# Antibody variants against the ATP synthase epsilon chain

The target is the ATP synthase epsilon chain from the Terrabacteria group.

Target sequence: MMFKVMTQQGQSYQDEIEYAILKNEEGQMGILKDHIPIIVHIKEGYLKLVMDKATSFLVVERAVVEFKDNLLTVLALEAQIGANLEKAEQAFSDAKKERLELSKRENVDFSKQERELKENITKSKAGRV

Starting antibody Fv, numbered sequentially along its heavy (H:) and light (L:) chains: VH: QITLKESGPTLVKPTQTLTLTCTVSGFSLTDYDVHWIRQPPGKALEWLGVIEYNDNKDYNAAFMSRLTITKDNSKNQVVLTMNNMDPVDTATYYCARDLQGQNIFDYWGQGTLVTVSS VL: DIQMTQSPSSLSASVGDRVTITCKASQDINIFVAWYQQKPGKAPKLLIYDAFIRATGVPDRFSGSGYGTDFTFTISSLQPEDIATYFCQQHYSDMLTFGQGTKLEIK

Predicted starting complex, target first:
């Protein structure tokens, strides 16, 4: 199945994965090929991405995860990838600190982009079950 | 049929170098990581290191000064070399296949007991 | 290094009993614990990973749970072929470590 992530800063990544494990405040769940369509919100959490030969971790903040038609799409305020959870969490912490420093100097409003993302997922009707 | 088999000497003298060969079948070393793990008599398993599908390596810090893992993809062989053996290194040595880089081992060799004594 | 401490070190149970083994990590390892079965003279066999996922071909009577530092492995109805030593392993960090094992015997 295909995996895509996009961030508010315009960073993106995609790859082919075999399955993912999502972790949010309510717990964890597995998403495999042919899983029913869903939409999941992650305030702070991670995705474990199992690929053909390797595994990576994506740490996210304010993310909306959609699974539909064997495509796992993640739209996030912040997302950082690493070879293990510890490395991904460190990269996430560093990137968050940098963005917060820029926000203080430039008064950037990230809430508008997050709202637009949620609206686009709702229009697709993916993951309503 | 997926198999791994450890081969090499079963008796080594202190200070000598141990060389063990893991011969694999039923999968390609270009597709899977292979780890070395040992079990001293009556003790827990100890992870020694890994050689990844892409030739990257990582070692347990306690052994990295005297441990080398190499492989030959065309021969289906992974080789463990451990210098300066000591009686405390007496253990059963295993090679094991990693499941998709998750650091979990879905197939193991039968193990080989290596005794280090004078 | 992350230390994995199993409890109990041994236990004896009857066929059909529910068996529970615990593993405690010295630090938060999220869900990243695996469980292995090792029969005498044999290599370990993977049963559970990511705390709760059964490996392919593993019977439903084997299950796992836990988060953070405290993890549980359960055999819901013990069978004669389940005589073995069971090990936990953390796979959270690159420095992999194992529990000392729990020897399971049938009465």
């Amino acid at each position: 199945m295909m995996f895509k992530v996009m961030t508010q800063q315009g960073q993106s990544y995609q790859d082919e994965i075999e399955y993912a494990i999502l972790k949010n405040e309510e717990g964890q769940m597995g998403i495999l090929k042919d899983h029913i369509p869903i939409i999941v919100h992650i305030k702070e959490g991670y995705l474990k991405l199992v690929m053909d030969k390797a595994t990576s971790f994506l740490v996210v903040e304010r993310a909306v995860v959609e699974f539909k038609d064997n495509l796992l799409t993640v739209l996030a305020l912040e997302a950082q990838i690493g070879a293990n959870l510890e490395k991904a969490e460190q990269a996430f912490s560093d990137a968050k600190k940098e963005r917060l420093e820029l926000s203080k100097r430039e008064n950037v409003d990230f809430s508008k982009q997050e709202r637009e993302l949620k609206e686009n997922i709702t229009k697709s009707k993916a993951g309503r079950v | 049929q997926i198999t791994l088999k450890e081969s090499g000497p079963t008796l080594v003298k202190p200070t000598q170098t141990l060389t063990l060969t893991c011969t694999v079948s039923g999968f390609s070393l270009t597709d899977y990581d292979v780890h070395w793990i040992r079990q001293p008599p009556g003790k827990a398993l100890e992870w020694l290191g890994v050689i990844e599908y892409n030739d990257n390596k990582d070692y347990n810090a306690a052994f990295m000064s005297r441990l080398t893992i190499t492989k030959d993809n065309s021969k289906n062989q992974v080789v463990l070399t451990m210098n300066n053996m000591d009686p405390v290194d007496t253990a059963t040595y295993y090679c094991a296949r990693d499941l998709q880089g998750q650091n979990i081992f879905d197939y193991w060799g039968q193990g080989t007991l290596v005794t280090v004594s004078s | 290094d992350i230390q994995m401490t199993q409890s109990p070190s041994s236990l004896s149970a009857s066929v059909g009993d529910r068996v529970t083994i615990t593993c405690k990590a010295s630090q938060d390892i999220n869900i990243f614990v695996a469980w292995y079965q090792q029969k005498p003279g044999k290599a370990p066999k993977l049963l559970i990973y990511d705390a709760f996922i059964r490996a392919t071909g593993v019977p439903d009577r084997f299950s796992g749970s836990g988060y953070g530092t405290d993890f549980t492995f359960t055999i819901s109805s013990l069978q004669p072929e389940d005589i073995a030593t069971y090990f936990c392993q953390q796979h959270y960090s690159d420095m992999l470590t194992f529990g000392q094992g729990t020897k399971l015997e049938i009465k």

All structures and outcomes here are computed predictions, with no binding measurements behind them.

1. What happens when H:Asp31→Gly removes a side chain that forms a salt bridge with target Lys53, and L:Phe52→Asp replaces a ring resting on target Gln28? The pair is predicted to be tolerated, and the starting design remains the best so far. Both new residues only graze their partners, which suggests that neither original contact is essential.

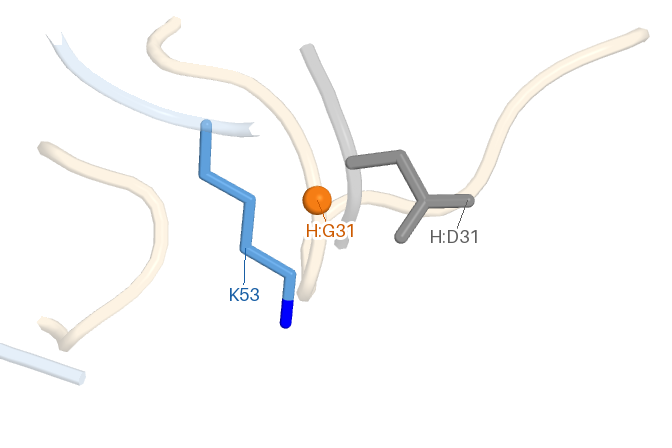
H:Asp31→Gly beside target Lys53, with the old side chain in gray, the new residue in orange and the target in blue. Each close-up shows one of several predicted models, with close polar atoms joined by dashes; the discussion ignores those that don't recur across predictions.

2. H:Gln100 hydrogen-bonds to target Glu18, Met51 and Thr55 and leans on Val50, while H:Gly101 skims target Lys53, Ala54 and Thr55. How do H:Gln100→Val and H:Gly101→Val fare together? The modelled interface deteriorates sharply, leaving no reliable placement for the antibody. Valine lacks glutamine's polar reach and may crowd the space beside glycine, but the two effects cannot be separated.

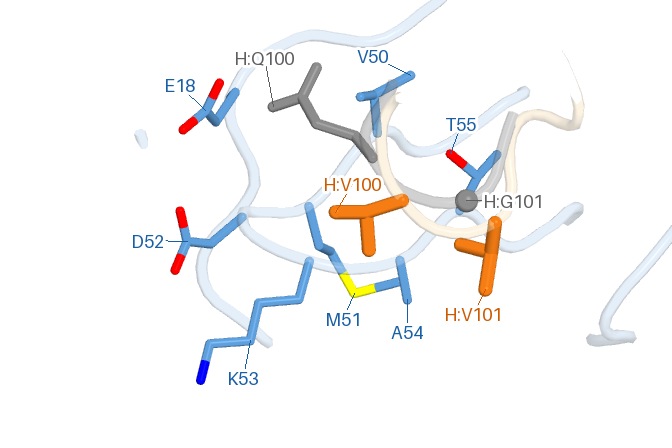
H:Gln100→Val and H:Gly101→Val overlaid on the earlier pose, near target Glu18, Val50 and Thr55.

3. What does H:Gln102→Glu do to a position that hydrogen-bonds to target Lys48 and lies against both it and Thr55? It is predicted to be severely damaging, and no convincing complex emerges. An acid beside lysine looks attractive, but Lys48 already pairs with L:Asp50, so another charge may cost more to bury than it returns.

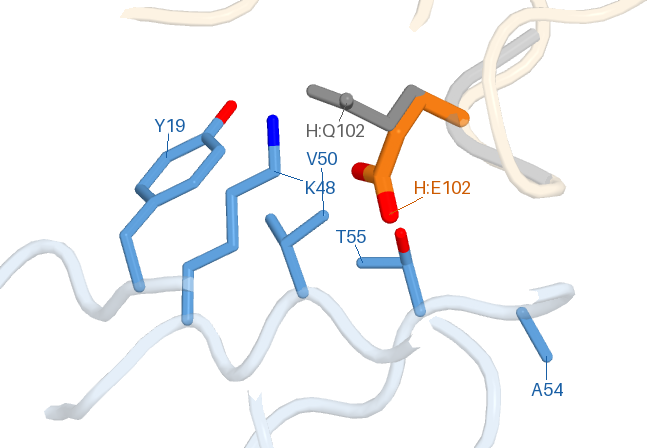
H:Gln102→Glu overlaid on the earlier pose, near target Tyr19, Lys48 and Thr55.

4. What if that same partner of target Lys48 takes H:Gln102→Leu, while L:Asn30→Leu replaces a residue that hydrogen-bonds to target Tyr46 and touches Leu85? The modelled interface deteriorates greatly and its geometry becomes uncertain. Leucine's side chain cannot supply either hydrogen bond, a plausible cause, though either mutation could be responsible.

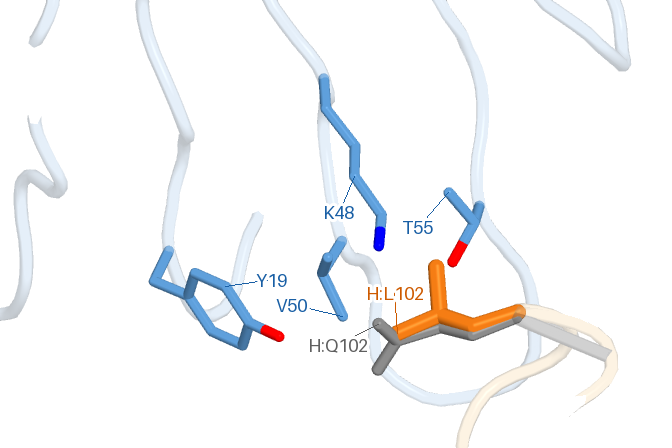
H:Gln102→Leu overlaid on the earlier pose, near target Lys48, Val50 and Thr55.

5. H:Gly101 brushes the target's Lys53 loop, and L:Phe32 sits against target Tyr46, Phe57 and Leu85. What follows from H:Gly101→Arg with L:Phe32→Trp? The combination is predicted to be highly damaging, with no dependable bound arrangement. Both side chains grow, so crowding at one or both sites is a reasonable guess.

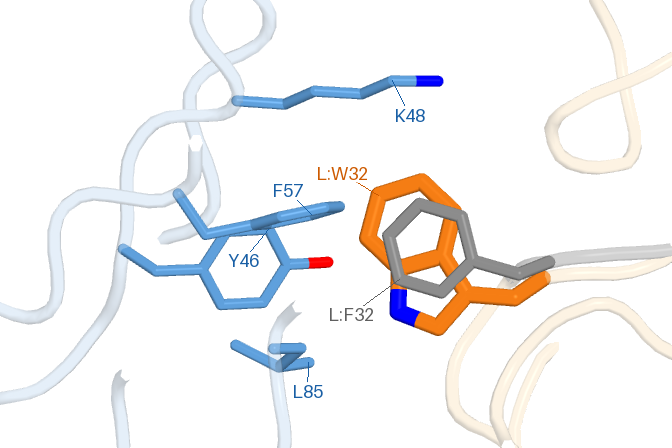
L:Phe32→Trp among target Tyr46, Lys48, Phe57 and Leu85.

6. How about H:Gly101→Pro, beside the same target loop, with L:Tyr49→Ala, at a framework residue that just reaches target Tyr19? The modelled interface deteriorates so far that its contacts cannot be trusted. The faint original contacts do not explain this. Proline may distort the heavy chain's CDR3, or the tyrosine may support neighbouring antibody loops.

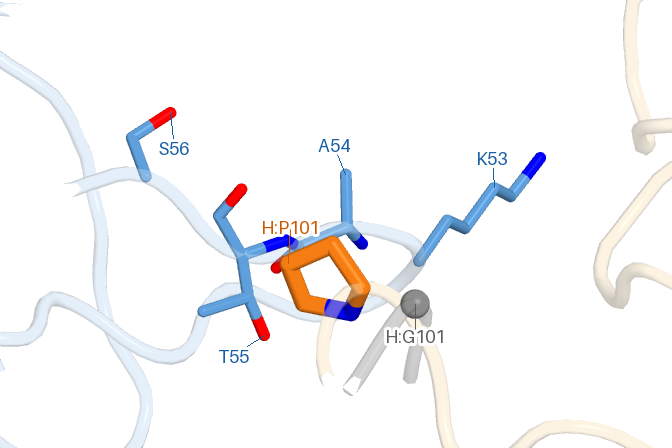
H:Gly101→Pro overlaid on the earlier pose, near target Lys53, Ala54 and Thr55.

7. The ring of H:Tyr53 lies along target Lys53, so what does H:Tyr53→Leu bring? This mutation alone is predicted to be very damaging, and the antibody finds no clear position. A flat aromatic face probably suits lysine's long chain and positive charge better than a branched aliphatic group does.

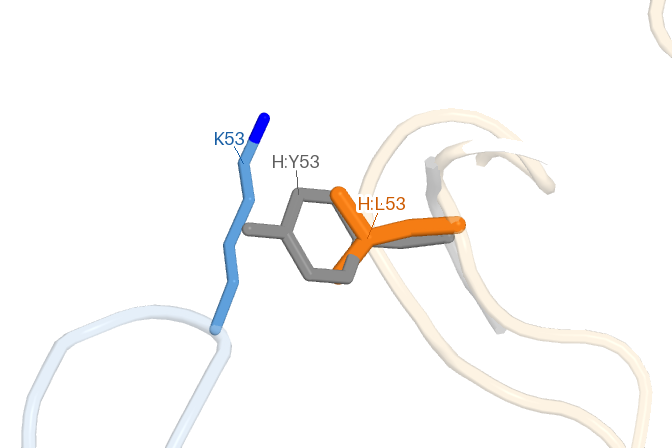
H:Tyr53→Leu overlaid on the earlier pose, beside target Lys53.

8. What comes of L:Phe32→Tyr, which adds a hydroxyl to the ring touching target Tyr46, Phe57 and Leu85? The modelled interface deteriorates steeply, with no credible complex to inspect. This largely hydrophobic patch may offer the hydroxyl neither room nor a hydrogen-bond partner.

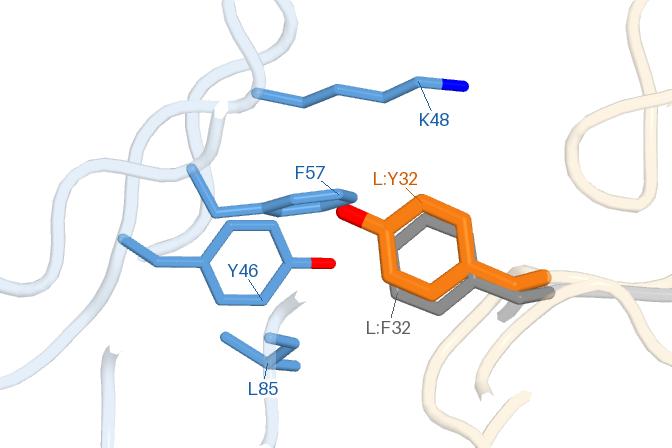
L:Phe32→Tyr overlaid on the earlier pose, among target Tyr46, Phe57 and Leu85.

9. How does the design respond when L:Asn30→Ser shortens the residue that hydrogen-bonds to target Tyr46 and contacts Leu85? The modelled interface improves, and this variant becomes the best design so far. Serine keeps the bond and packing with Tyr46 but lets go of Leu85. Elsewhere, L:Ser93 meets target Glu86, and H:Asp31 stops packing against target Lys53. The smaller polar residue may let the light chain settle more comfortably.

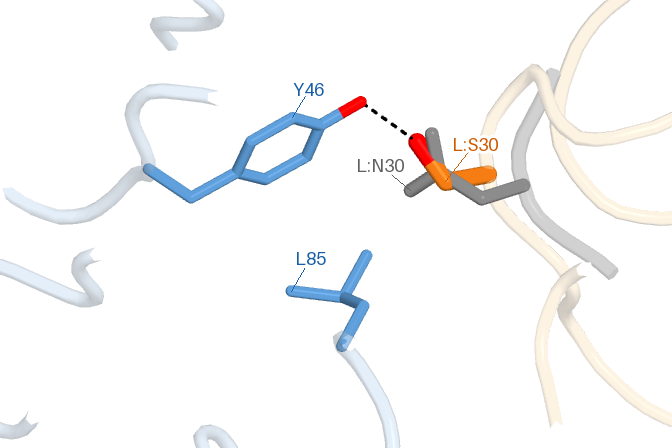
L:Asn30→Ser beside target Tyr46 and Leu85.

10. With L:Ser30 carried forward, what happens when L:Phe32→Leu replaces the ring on target Tyr46, Phe57 and Leu85, and L:Phe52→Glu replaces the one on target Gln28? The pair is predicted to be strongly advantageous, and both join the best design so far. Leucine retains Phe57 and Leu85 while releasing Tyr46, and glutamate both lies against Gln28 and hydrogen-bonds to it. L:Ile31 now reaches target Lys23, and H:Asp31 again rests on target Lys53. Reduced crowding and the new bond may both help, but neither mutation is tested alone.

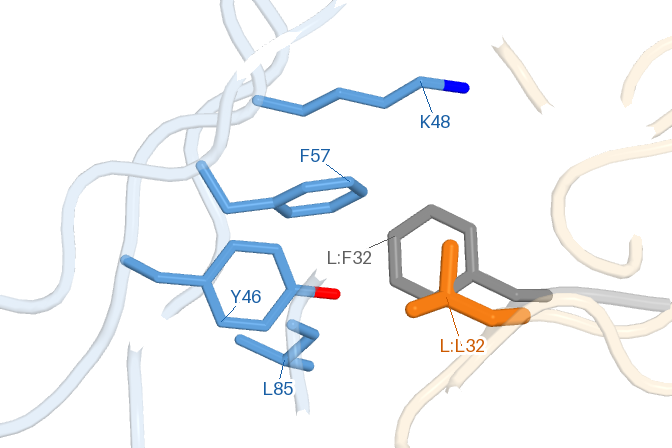
L:Phe32→Leu among target Tyr46, Lys48, Phe57 and Leu85.

11. On this new background, what is the effect of H:Tyr53→Arg, at the ring against target Lys53, with L:Ser30→Asp, at the hydrogen-bond partner of target Tyr46? The modelled interface deteriorates badly and the binding geometry is unresolved. Arginine may repel the lysine, and aspartate may be poorly accommodated where neutral residues serve. Their separate shares are unknown.

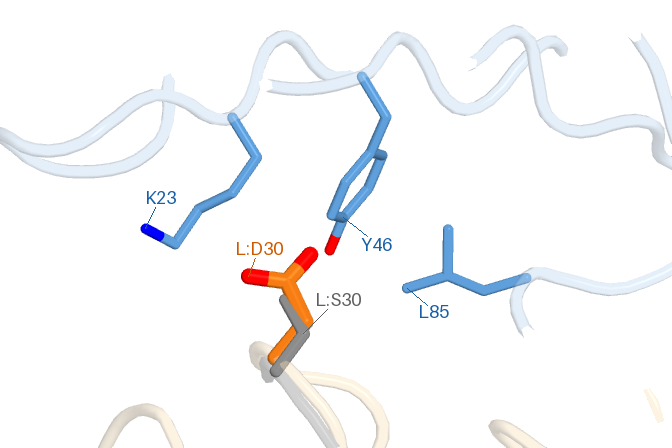
L:Ser30→Asp overlaid on the earlier pose, near target Lys23, Tyr46 and Leu85.

12. L:Glu52 touches and hydrogen-bonds to target Gln28, so where does L:Glu52→Pro lead? It is predicted to be severely damaging, yielding no trustworthy complex. Phenylalanine and aspartate allow an interface without that bond, so proline's constraint on the backbone is probably part of the cause.

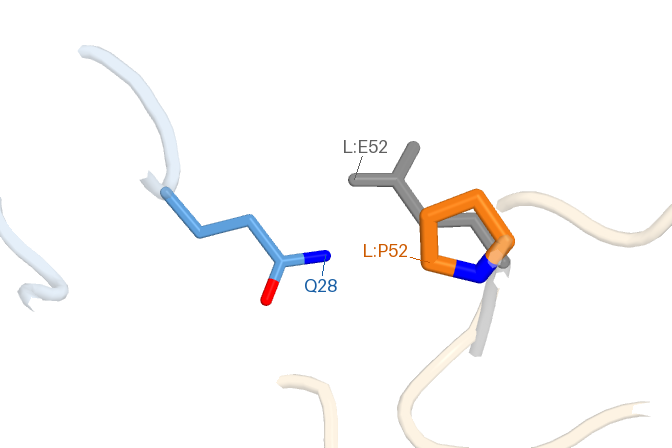
L:Glu52→Pro overlaid on the earlier pose, beside target Gln28.

13. What if H:Tyr53→Glu offers target Lys53 an opposite charge in place of the ring lying against it? The modelled interface deteriorates drastically, and the antibody cannot be placed with confidence. Taken with the leucine and arginine variants, this suggests that the position depends on tyrosine's shape and packing, which charge does not replace.

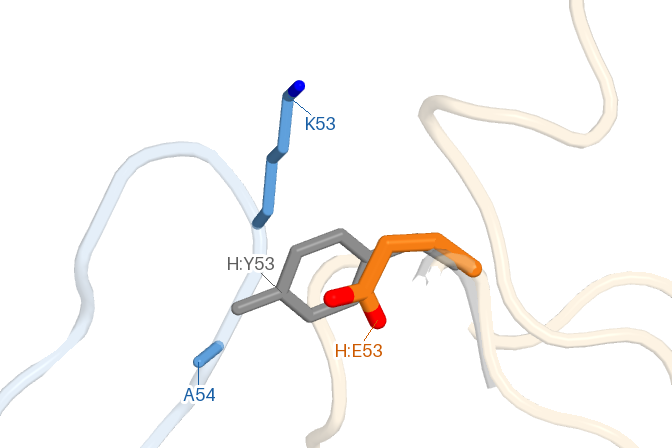
H:Tyr53→Glu beside target Lys53 and Ala54.

14. What results when H:Gln100→Gly removes the side chain that reaches target Glu18, Val50 and the backbone of Met51? The mutation is predicted to be damaging, though a complex still forms in the model. Glycine keeps the backbone hydrogen bonds to target Thr55, but the side-chain contacts vanish, and L:Ile31 loses its packing on target Lys23. The backbone apparently positions the loop, while glutamine adds to its hold.

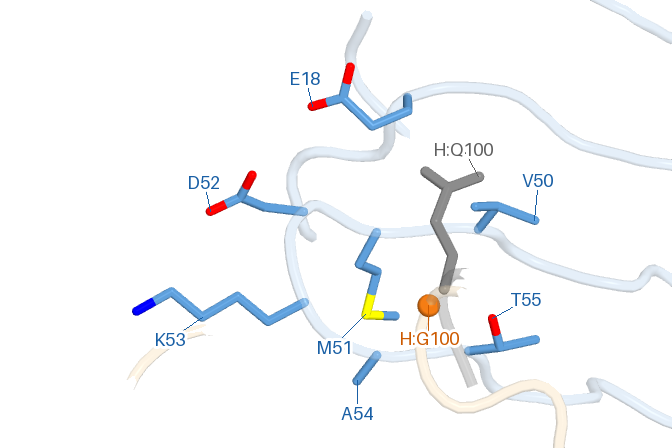
H:Gln100→Gly near target Glu18, Val50, Met51 and Thr55.

15. L:Leu32 contacts target Phe57 and Leu85, while L:Asp50 forms a salt bridge with target Lys48 and bonds through its backbone to Gln28. How do L:Leu32→Tyr and L:Asp50→Trp fare? The modelled interface deteriorates heavily, with no settled arrangement. Tyrosine here is already unfavourable on the starting background, and trading a salt bridge for a bulky ring may add to the harm.

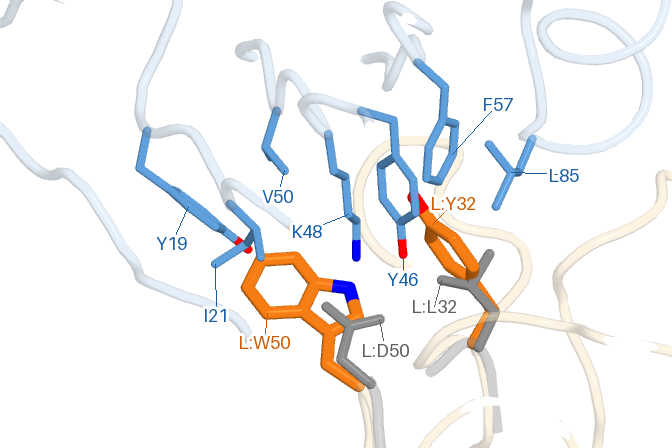
L:Asp50→Trp and L:Leu32→Tyr overlaid on the earlier pose, near target Lys48, Phe57 and Leu85.

16. What about L:Ile31→Leu, at the residue against target Lys23, together with L:Glu52→Tyr, at the hydrogen-bond partner of target Gln28? They are predicted to be very damaging, leaving no reliable contacts to read. Altered branching could disturb the fit at Lys23, or tyrosine could fail to reproduce glutamate's bond, but this variant cannot distinguish the two.

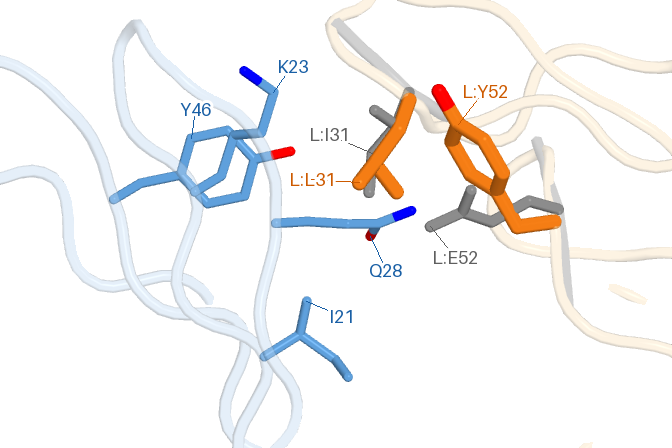
L:Ile31→Leu and L:Glu52→Tyr overlaid on the earlier pose, near target Lys23 and Gln28.

The best design overall is variant 10, carrying L:Asn30→Ser, L:Phe32→Leu and L:Phe52→Glu. It is predicted to be far better than the start, with moderate confidence in its modelled interface.

Final sequence: VH: QITLKESGPTLVKPTQTLTLTCTVSGFSLTDYDVHWIRQPPGKALEWLGVIEYNDNKDYNAAFMSRLTITKDNSKNQVVLTMNNMDPVDTATYYCARDLQGQNIFDYWGQGTLVTVSS VL: DIQMTQSPSSLSASVGDRVTITCKASQDISILVAWYQQKPGKAPKLLIYDAEIRATGVPDRFSGSGYGTDFTFTISSLQPEDIATYFCQQHYSDMLTFGQGTKLEIK

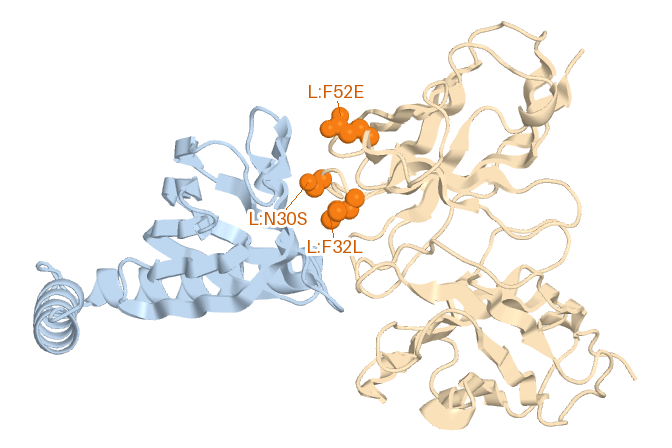
The whole final complex, with the target in pale blue, the binder in pale orange and side chains that differ from the start as orange spheres.

What, then, does this target want from a binder? On the heavy chain, the predictions favor neutral amides: H:Gln100 for target Glu18, Val50, Met51 and Thr55, and H:Gln102 for target Tyr19 and Lys48. They also favor the aromatic H:Tyr53 against target Lys53, where the salt bridge from H:Asp31 seems less important. Glycine is the cautious choice at H:101, although its replacements all come paired with other mutations.

On the light chain, they favor small, polar L:Ser30 at target Tyr46, and compact, hydrophobic L:Leu32 at target Phe57 and Leu85 combined with L:Glu52 at target Gln28. The acids L:Asp50 and L:Asp94 pair with target Lys48 and Lys87 respectively, L:Ile31 and L:Tyr67 meet target Lys23, and L:Tyr92 covers target Leu85, Glu86 and Glu89, though none of these supporting residues is tested alone. The predictions argue against tyrosine or a larger ring at L:32, proline at L:52, an acid at H:102, and giving up either the ring of H:Tyr53 or the side chain of H:Gln100.